# Mutating an antibody Fv against a DUF4142 protein

The target is the DUF4142 domain-containing protein from Mucilaginibacter corticis.

Target sequence (residues cited without a prefix): MTVLPAGLDAEHQAKSDSLSKLSGSAFDKAYVAAMVEGHQKTLALMQSEASGGKDADLKAFATKTAPVVQHHLEEIQKIQTNLK

Starting Fv (heavy chain H:, light chain L:, each numbered sequentially): VH: EVQLLESGPELVRLGASVKVSCKASGYSFDKYIMYWVKQSHGKSLEWIGYIFPDDGLTSYNQKFKGKATLTVDKSSSTAFMHLNSLTSEDSAVYYCARTDIGSKYAIGMAYWGQGTSVTVSS VL: DIVMTQAAPSVPVTPGESVSISCRSSKSVVDFFGITELYWFLQRPGQSPQLLIYRVSNRASGVPDRFSGSGSGTAFTLRISKVEAEDVGVYYCMQDYLMRATFGGGTKLDVK

Modelled complex:
């Protein structure tokens, strides 16, 4: 279900009409794009810690975790491609 | 393929020190964290610590701080564990174990050495 | 420290039967990313530990399909279907949450 802005006057009606023209597909595309971006940023942080970290436990955690985050990112990117 | 060959059995006196080696082959030694694990006779396994071979960064189980010191020699692809001030409680089999980080799933303690028996005589 | 408990110190089994080995953690071992660092090892007599299962349910390379892992949160199970004589040994669970590994006490599989 698409969340629509509230509004019953002419200006709010025009906004509502524009948003009502968006399909669930457009919402899905925006949501998946946000997930891709979030995973990309997380992966970059993990890789930076794994390569240059100064705290052994954090460095080790990032080293073990980065490949899993990368795998998740790849799966989400496949979903994104399929929404085109 | 991946092999971790540990040094042979040690019979040592109370209060002495021992250094156990773990020679790695079949992979790039610098890329993988090396763990050390203790197994006392008839008892479970205890993690001692780990070391990054590339920069020597270490982390220890609090129980083994002051008892164990982990080092590496990159030129010989060998990890070492030094135990000081030995007591009968230190009699155990000691394992080195390597992570598998270059795979699709980063895995801890995926490859193990054959174990080194240390016996502390009274 | 997270304490890992394997309540049964040994389990007798007849070849061809199925068995389950339980492991419980004193705290959640699920990290911020939803990754559960729960592992199973087999130590056959006279041998070093062998990785069987990583991250709850993933079989390590070369581990037969008759081994499977499950669980969530603080309660975990290793299931061995159609036990074979070669499955004899001690089974350990291990958690590695925040790189502070701890092992269960072990469960000996006593194959008759």
């Amino acid at each position: 279900m698409t969340v629509l802005p509230a509004g019953l006057d002419a200006e709010h009606q025009a906004k509502s009409d524009s948003l009502s023209k968006l399909s669930g597909s457009a919402f899905d595309k925006a949501y998946v794009a946000a997930m891709v971006e979030g995973h990309q940023k997380t992966l970059a942080l993990m890789q930076s810690e794994a390569s240059g970290g100064k705290d052994a436990d954090l460095k080790a955690f990032a080293t073990k975790t980065a490949p899993v985050v990368q795998h998740h990112l790849e799966e989400i990117q496949k979903i994104q491609t399929n929404l085109k | 393929e991946v092999q971790l060959l540990e040094s042979g059995p040690e019979l040592v006196r109370l209060g002495a020190s021992v250094k156990v080696s773990c020679k790695a082959s079949g992979y790039s030694f610098d890329k993988y964290i090396m763990y050390w694990v203790k197994q006392s006779h008839g008892k479970s396994l205890e993690w001692i610590g780990y070391i990054f071979p590339d920069d020597g960064l270490t982390s220890y189980n609090q129980k083994f701080k002051g008892k164990a010191t982990l080092t590496v020699d990159k030129s010989s692809s060998t990890a070492f564990m030094h135990l000081n001030s030995l007591t009968s409680e230190d009699s155990a089999v000691y394992y080195c174990a390597r992570t598998d980080i270059g795979s699709k799933y980063a895995i801890g303690m995926a490859y193990w050495g054959q174990g080194t028996s240390v016996t502390v005589s009274s | 420290d997270i304490v890992m408990t394997q309540a049964a110190p040994s389990v007798p089994v007849t070849p061809g039967e199925s068995v389950s080995i339980s492991c419980r953690s004193s705290k959640s071992v699920v990290d911020f990313f939803g990754i559960t660092e729960l592992y199973w090892f087999l130590q056959r007599p006279g041998q070093s530990p062998q990785l069987l299962i990583y991250r709850v349910s993933n079989r390590a390379s070369g581990v037969p399909d008759r081994f499977s892992g499950s669980g969530s949160g603080t309660a975990f199970t290793l299931r061995i279907s159609k036990v074979e004589a070669e499955d004899v040994g001690v089974y350990y669970c291990m958690q590695d949450y925040l790189m502070r590994a701890t092992f269960g006490g072990g469960t000996k599989l006593d194959v008759k």

All structures and binding outcomes here are computational predictions, not measurements.

## Round 1: L:phenylalanine 33 to methionine and L:methionine 99 to alanine

Methionine replaces L:Phe33, which lies against Met46, Phe61, Thr65 and Val69, and alanine replaces L:Met99, which touches Ala60 and Lys64. Predicted binding strength grows, making this the working design.

L:Met33 keeps only Val69 and L:Ala99 just grazes the target, but L:Phe32 now meets Phe61. H:Lys104 gains a salt bridge to Glu74, while L:Glu37 loses one to Lys64. Less bulk may let neighbouring loops settle better.

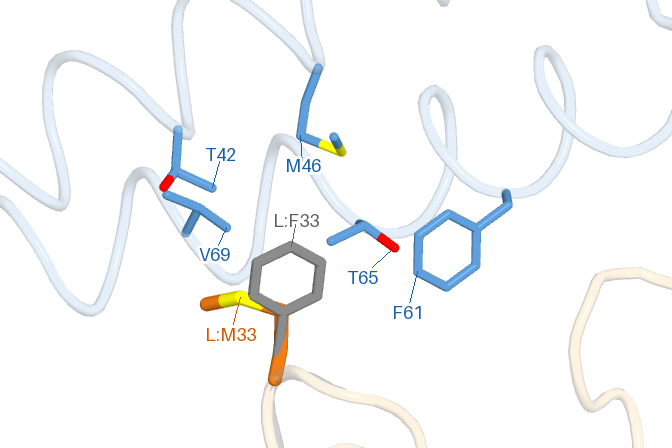
L:phenylalanine 33 to methionine, old side chain gray and new orange, with target Met46, Phe61 and Val69 in blue. Only one of the repeated predictions is pictured each time, with dashes for its possible hydrogen bonds; a bond that most other predictions lack is treated as absent in the text.

## Round 2: H:leucine 57 to tyrosine and H:serine 103 to arginine

H:Leu57, resting on Lys54 and Ala56, becomes tyrosine, and H:Ser103, brushing Pro67 and Gln70, becomes arginine. If tested, this pair is expected to fall far behind the working design. No reliable pose emerges, so contacts cannot explain why.

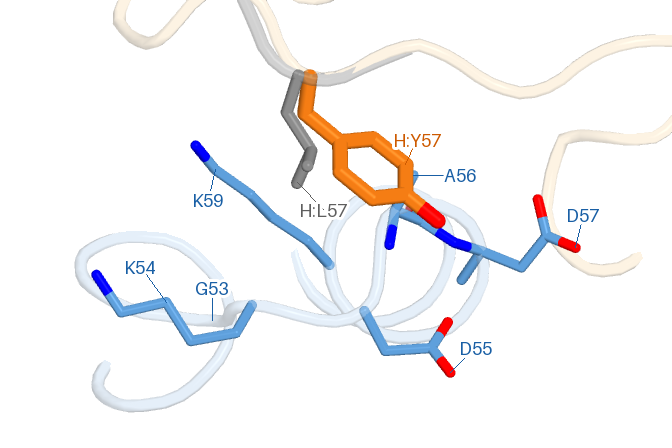
H:leucine 57 to tyrosine near Lys54 and Ala56, overlaid on the earlier pose.

## Round 3: H:isoleucine 101 to valine and L:aspartate 96 to asparagine

Valine shortens H:Ile101, which skims Thr63 and Pro67, and asparagine neutralizes L:Asp96, a salt-bridge partner of Lys64. The modelled hold becomes much looser.

The pose shifts, neither new residue keeps a stable contact, and H:Ala106 leaves Lys64. I suspect the lost charge, although the valine could contribute.

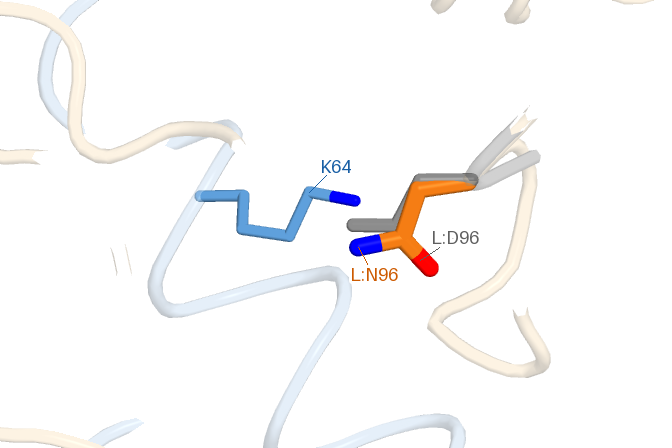
L:aspartate 96 to asparagine beside Lys64, with the old binder overlaid on the new pose.

## Round 4: H:tyrosine 32 to asparagine

H:Tyr32 has no lasting contact with the target. With asparagine installed, the Fv is predicted to be a superior binder, and the mutation is kept.

The asparagine also stays clear, but H:Ile33 gains packing against Thr63, H:Lys104 against Glu74, and H:Ala106 against Pro67. The benefit looks indirect, perhaps through the seating of the heavy-chain loops.

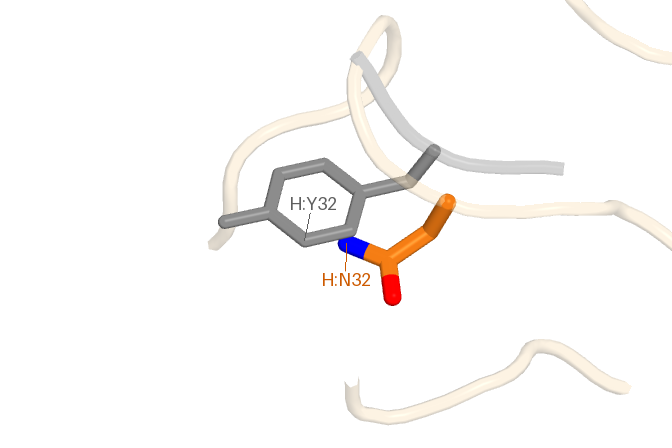
H:tyrosine 32 to asparagine, with no target residue near enough to draw.

## Round 5: H:phenylalanine 52 to isoleucine and H:alanine 106 to valine

Isoleucine replaces H:Phe52, which covers Lys59 and Ala60, and valine replaces H:Ala106, which touches Lys64 and Pro67. Next to the working design, this variant is predicted to bind far worse.

H:Ile52 loses Ala60, H:Val106 keeps both partners, and H:Tyr35 loses a hydrogen bond to Lys64. Both new side chains branch near the backbone, and either might sit awkwardly against the helix.

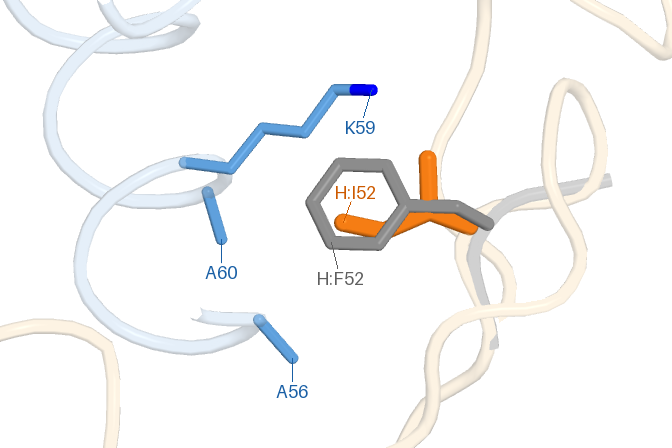
H:phenylalanine 52 to isoleucine near Lys59 and Ala60, with the old binder overlaid on the new pose.

## Round 6: L:isoleucine 35 to tyrosine

L:Ile35 leans on Val68. For the tyrosine variant, computed binding strength persists, and the working design stands. The ring also reaches Leu4, Thr65 and Val69, but the wider contact brings no evident benefit.

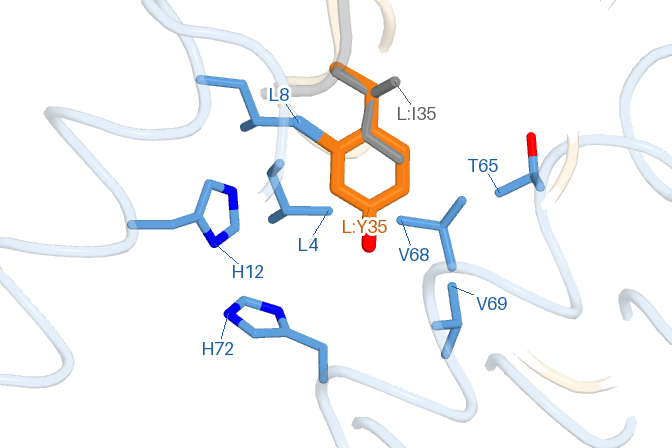
L:isoleucine 35 to tyrosine near Leu4, Val68 and Val69, with the old binder overlaid on the new pose.

## Round 7: H:aspartate 54 to glutamate and H:leucine 57 to methionine

H:Asp54, salt-bridged to Lys59, becomes glutamate, and H:Leu57, against Lys54 and Ala56, becomes methionine. The pair is expected to come out level with the working design and is not kept.

The glutamate loses the bridge, while the methionine retains leucine's contacts and adds Lys59. These effects may cancel, or both may be small.

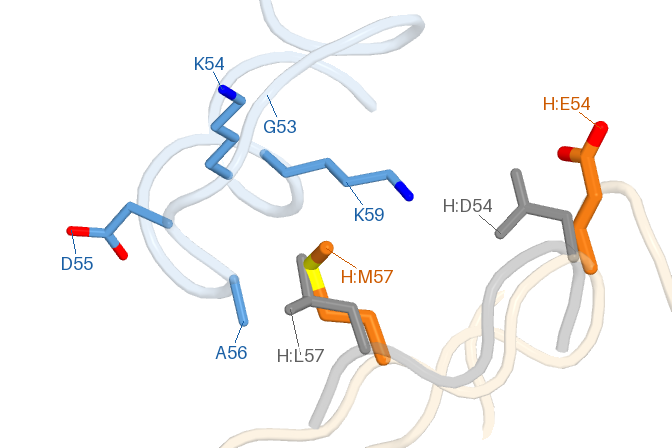
H:aspartate 54 to glutamate and H:leucine 57 to methionine, with Lys54, Ala56 and Lys59.

## Round 8: H:aspartate 54 to asparagine

Asparagine removes the charge that pairs H:Asp54 with Lys59. The predicted hold is neither tighter nor looser, so aspartate stays. H:Asn54 only brushes Lys59, suggesting that this bridge is dispensable, perhaps because H:Asp55 can serve the same lysine.

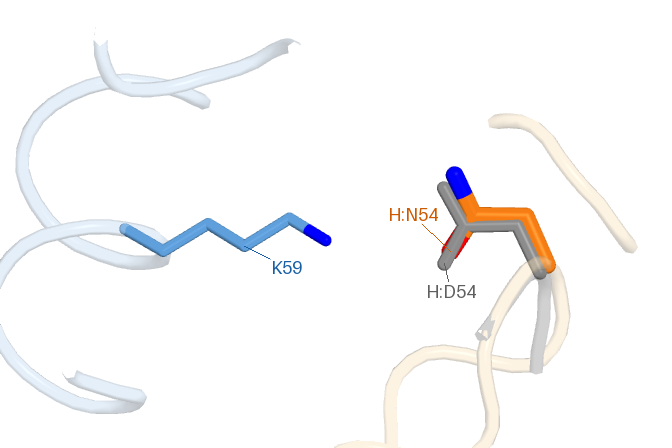
H:aspartate 54 to asparagine beside Lys59.

## Round 9: H:tyrosine 50 to valine and H:glycine 102 to leucine

H:Tyr50 lies against Ala56 and Ala60, hydrogen-bonding to the Asp57 side chain and the backbone of Ala56 and Asp57. H:Gly102 grazes Pro67. With valine and leucine installed, the model gives a far inferior binder.

H:Val50 loses all those contacts, H:Leu102 still only grazes Pro67, and H:Lys104 parts from Glu74. Valine lacks tyrosine's reach and hydroxyl, a plausible cause, though the leucine may also disturb its loop.

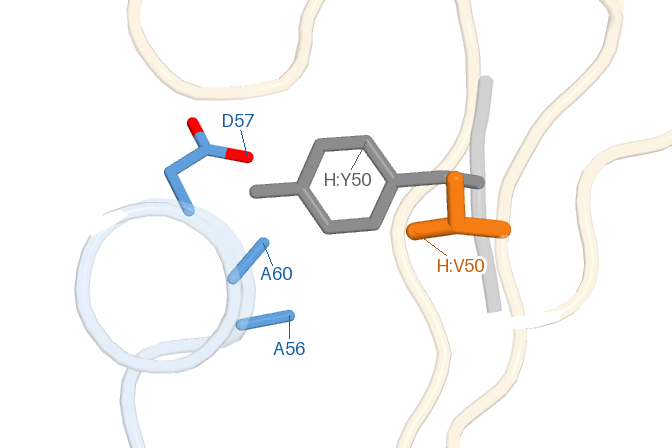
H:tyrosine 50 to valine, with Ala56, Asp57 and Ala60.

## Round 10: H:phenylalanine 52 to leucine and L:alanine 101 to leucine

Leucine replaces both H:Phe52, on Lys59 and Ala60, and L:Ala101, which has no stable target contact. This variant is predicted to bind better than the working design and takes its place.

H:Leu52 keeps both partners, unlike the earlier isoleucine, and L:Leu101 stays off the target. Lys64 exchanges its hydrogen bond with H:Tyr35 for one with L:Tyr39, regains L:Glu37 and meets H:Ile33, while H:Tyr50 releases Ala56. Better enclosure of Lys64 may explain the gain, but neither leucine can be credited alone.

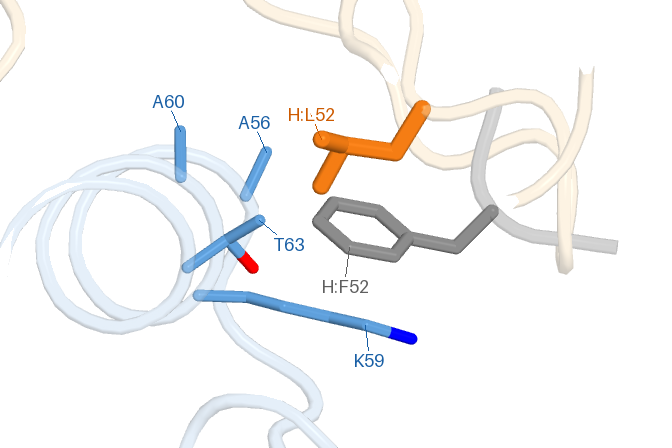
H:phenylalanine 52 to leucine, with Ala56, Lys59, Ala60 and Thr63.

## Round 11: L:isoleucine 35 to tyrosine and L:tyrosine 97 to histidine

L:Ile35, now touching Val68 and His72, becomes tyrosine, and L:Tyr97, without a lasting contact, becomes histidine. Predicted binding strength holds steady, and neither is kept.

L:Tyr35 adds Thr65, Val69 and a hydrogen bond to His72, while L:His97 remains unengaged. The new bond may merely replace one to water.

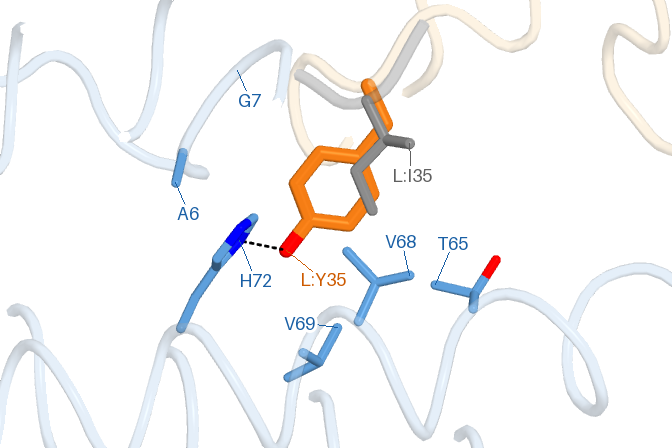
L:isoleucine 35 to tyrosine, with Thr65, Val68, Val69 and His72.

## Round 12: H:aspartate 30 to threonine and L:isoleucine 35 to tyrosine

Threonine replaces H:Asp30, which has no regular target partner, and tyrosine again replaces L:Ile35 on Val68 and His72. The pair is expected to finish level with the working design, which stands.

The tyrosine repeats its last contacts, H:Thr30 makes none, and H:Asp54 loses its bridge to Lys59, again suggesting that the bridge matters little.

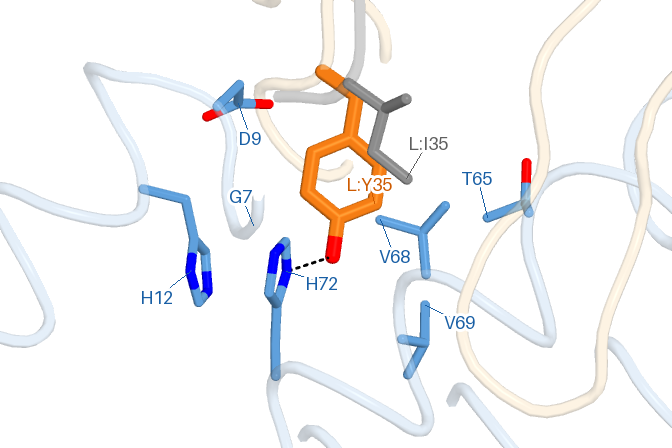
L:isoleucine 35 to tyrosine, with His12, Val68 and His72.

## Round 13: H:isoleucine 33 to arginine and H:serine 103 to lysine

H:Ile33, against Ala60 and Lys64, becomes arginine, and H:Ser103, skimming Pro67 and Gln70, becomes lysine. The computed hold is far looser, with no trustworthy pose. A large cation near Lys64 could crowd and repel it, but that is conjecture.

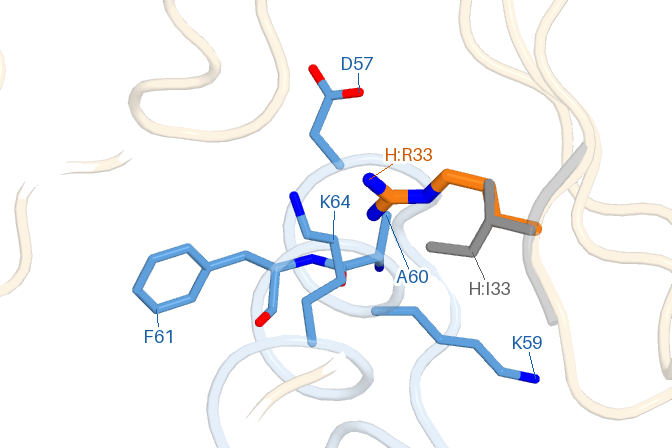
H:isoleucine 33 to arginine near Ala60 and Lys64, overlaid on the earlier pose.

## Round 14: H:serine 103 to arginine and L:alanine 99 to arginine

H:Ser103 brushes Pro67 and Gln70, and L:Ala99 now rests on Asp57. With arginine at both, the Fv is predicted to be a much poorer binder.

H:Arg103 bridges to Glu74, and L:Arg99 to Asp55 and Asp57. However, L:Arg100 loses its Asp57 bridge, and Lys64 loses L:Glu37 and L:Tyr39 while regaining H:Tyr35. The new pairs seem to displace a better network.

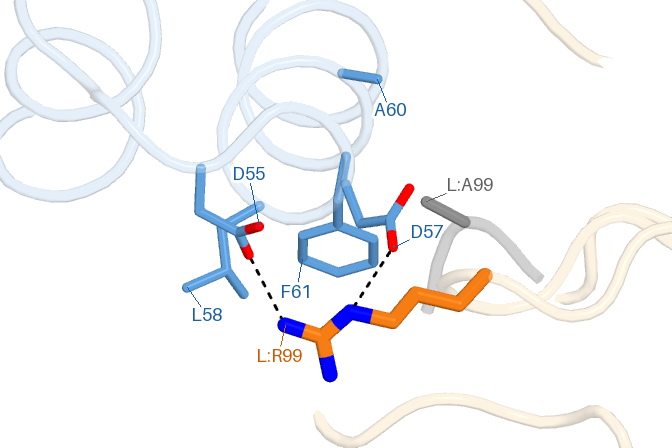
L:alanine 99 to arginine, with Asp55, Asp57 and Phe61.

## Round 15: H:glycine 102 to isoleucine and L:phenylalanine 32 to threonine

Isoleucine replaces H:Gly102, which grazes Pro67, and threonine replaces L:Phe32, which lies against Phe61. Next to the working design, this variant is predicted to bind worse.

The pose shifts, neither new residue holds a contact, and H:Lys104 leaves Glu74. Lost aromatic packing or a less flexible heavy-chain loop could be responsible.

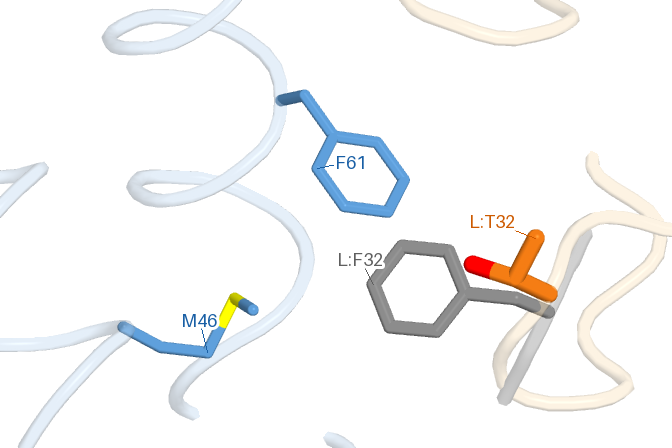
L:phenylalanine 32 to threonine, with Met46 and Phe61.

## What this target wants from a binder

The best design comes from round 10 and is predicted to bind far better than the start. It carries H:Asn32, H:Leu52, L:Met33, L:Ala99 and L:Leu101.

Final sequence: VH: EVQLLESGPELVRLGASVKVSCKASGYSFDKNIMYWVKQSHGKSLEWIGYILPDDGLTSYNQKFKGKATLTVDKSSSTAFMHLNSLTSEDSAVYYCARTDIGSKYAIGMAYWGQGTSVTVSS VL: DIVMTQAAPSVPVTPGESVSISCRSSKSVVDFMGITELYWFLQRPGQSPQLLIYRVSNRASGVPDRFSGSGSGTAFTLRISKVEAEDVGVYYCMQDYLARLTFGGGTKLDVK

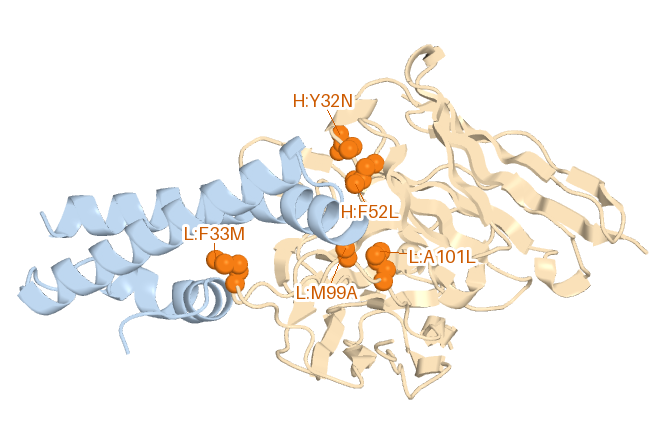
The final complex, target pale blue and binder pale orange, with mutated side chains as orange spheres.

The predictions favor surrounding Lys64 with the acids L:Glu37 and L:Asp96 and the hydroxyl of L:Tyr39. They pair Asp57 with the hydroxyls of H:Tyr50 and H:Ser59 and the charge of L:Arg100, and Glu74 with H:Lys104. Nonpolar packing comes from H:Ile33 and H:Leu52 at Ala60, the small H:Ala106 at Pro67, and L:Phe32 and L:Leu98 at Phe61. H:Asp54 can give up its charge, and tyrosine offers no advantage over L:Ile35.

The predictions disfavor variants that shrink H:Tyr50 or L:Phe32, neutralize L:Asp96, enlarge H:Gly102, combine H:Ile52 with H:Val106, or put long cations in place of H:Ile33, H:Ser103 or L:Ala99. All of those mutations come in pairs, so individual blame is uncertain. Overall, the modelled gains accompany changes that appear to help neighbouring residues engage the target, while extra contacts from a larger side chain are no guarantee of improvement.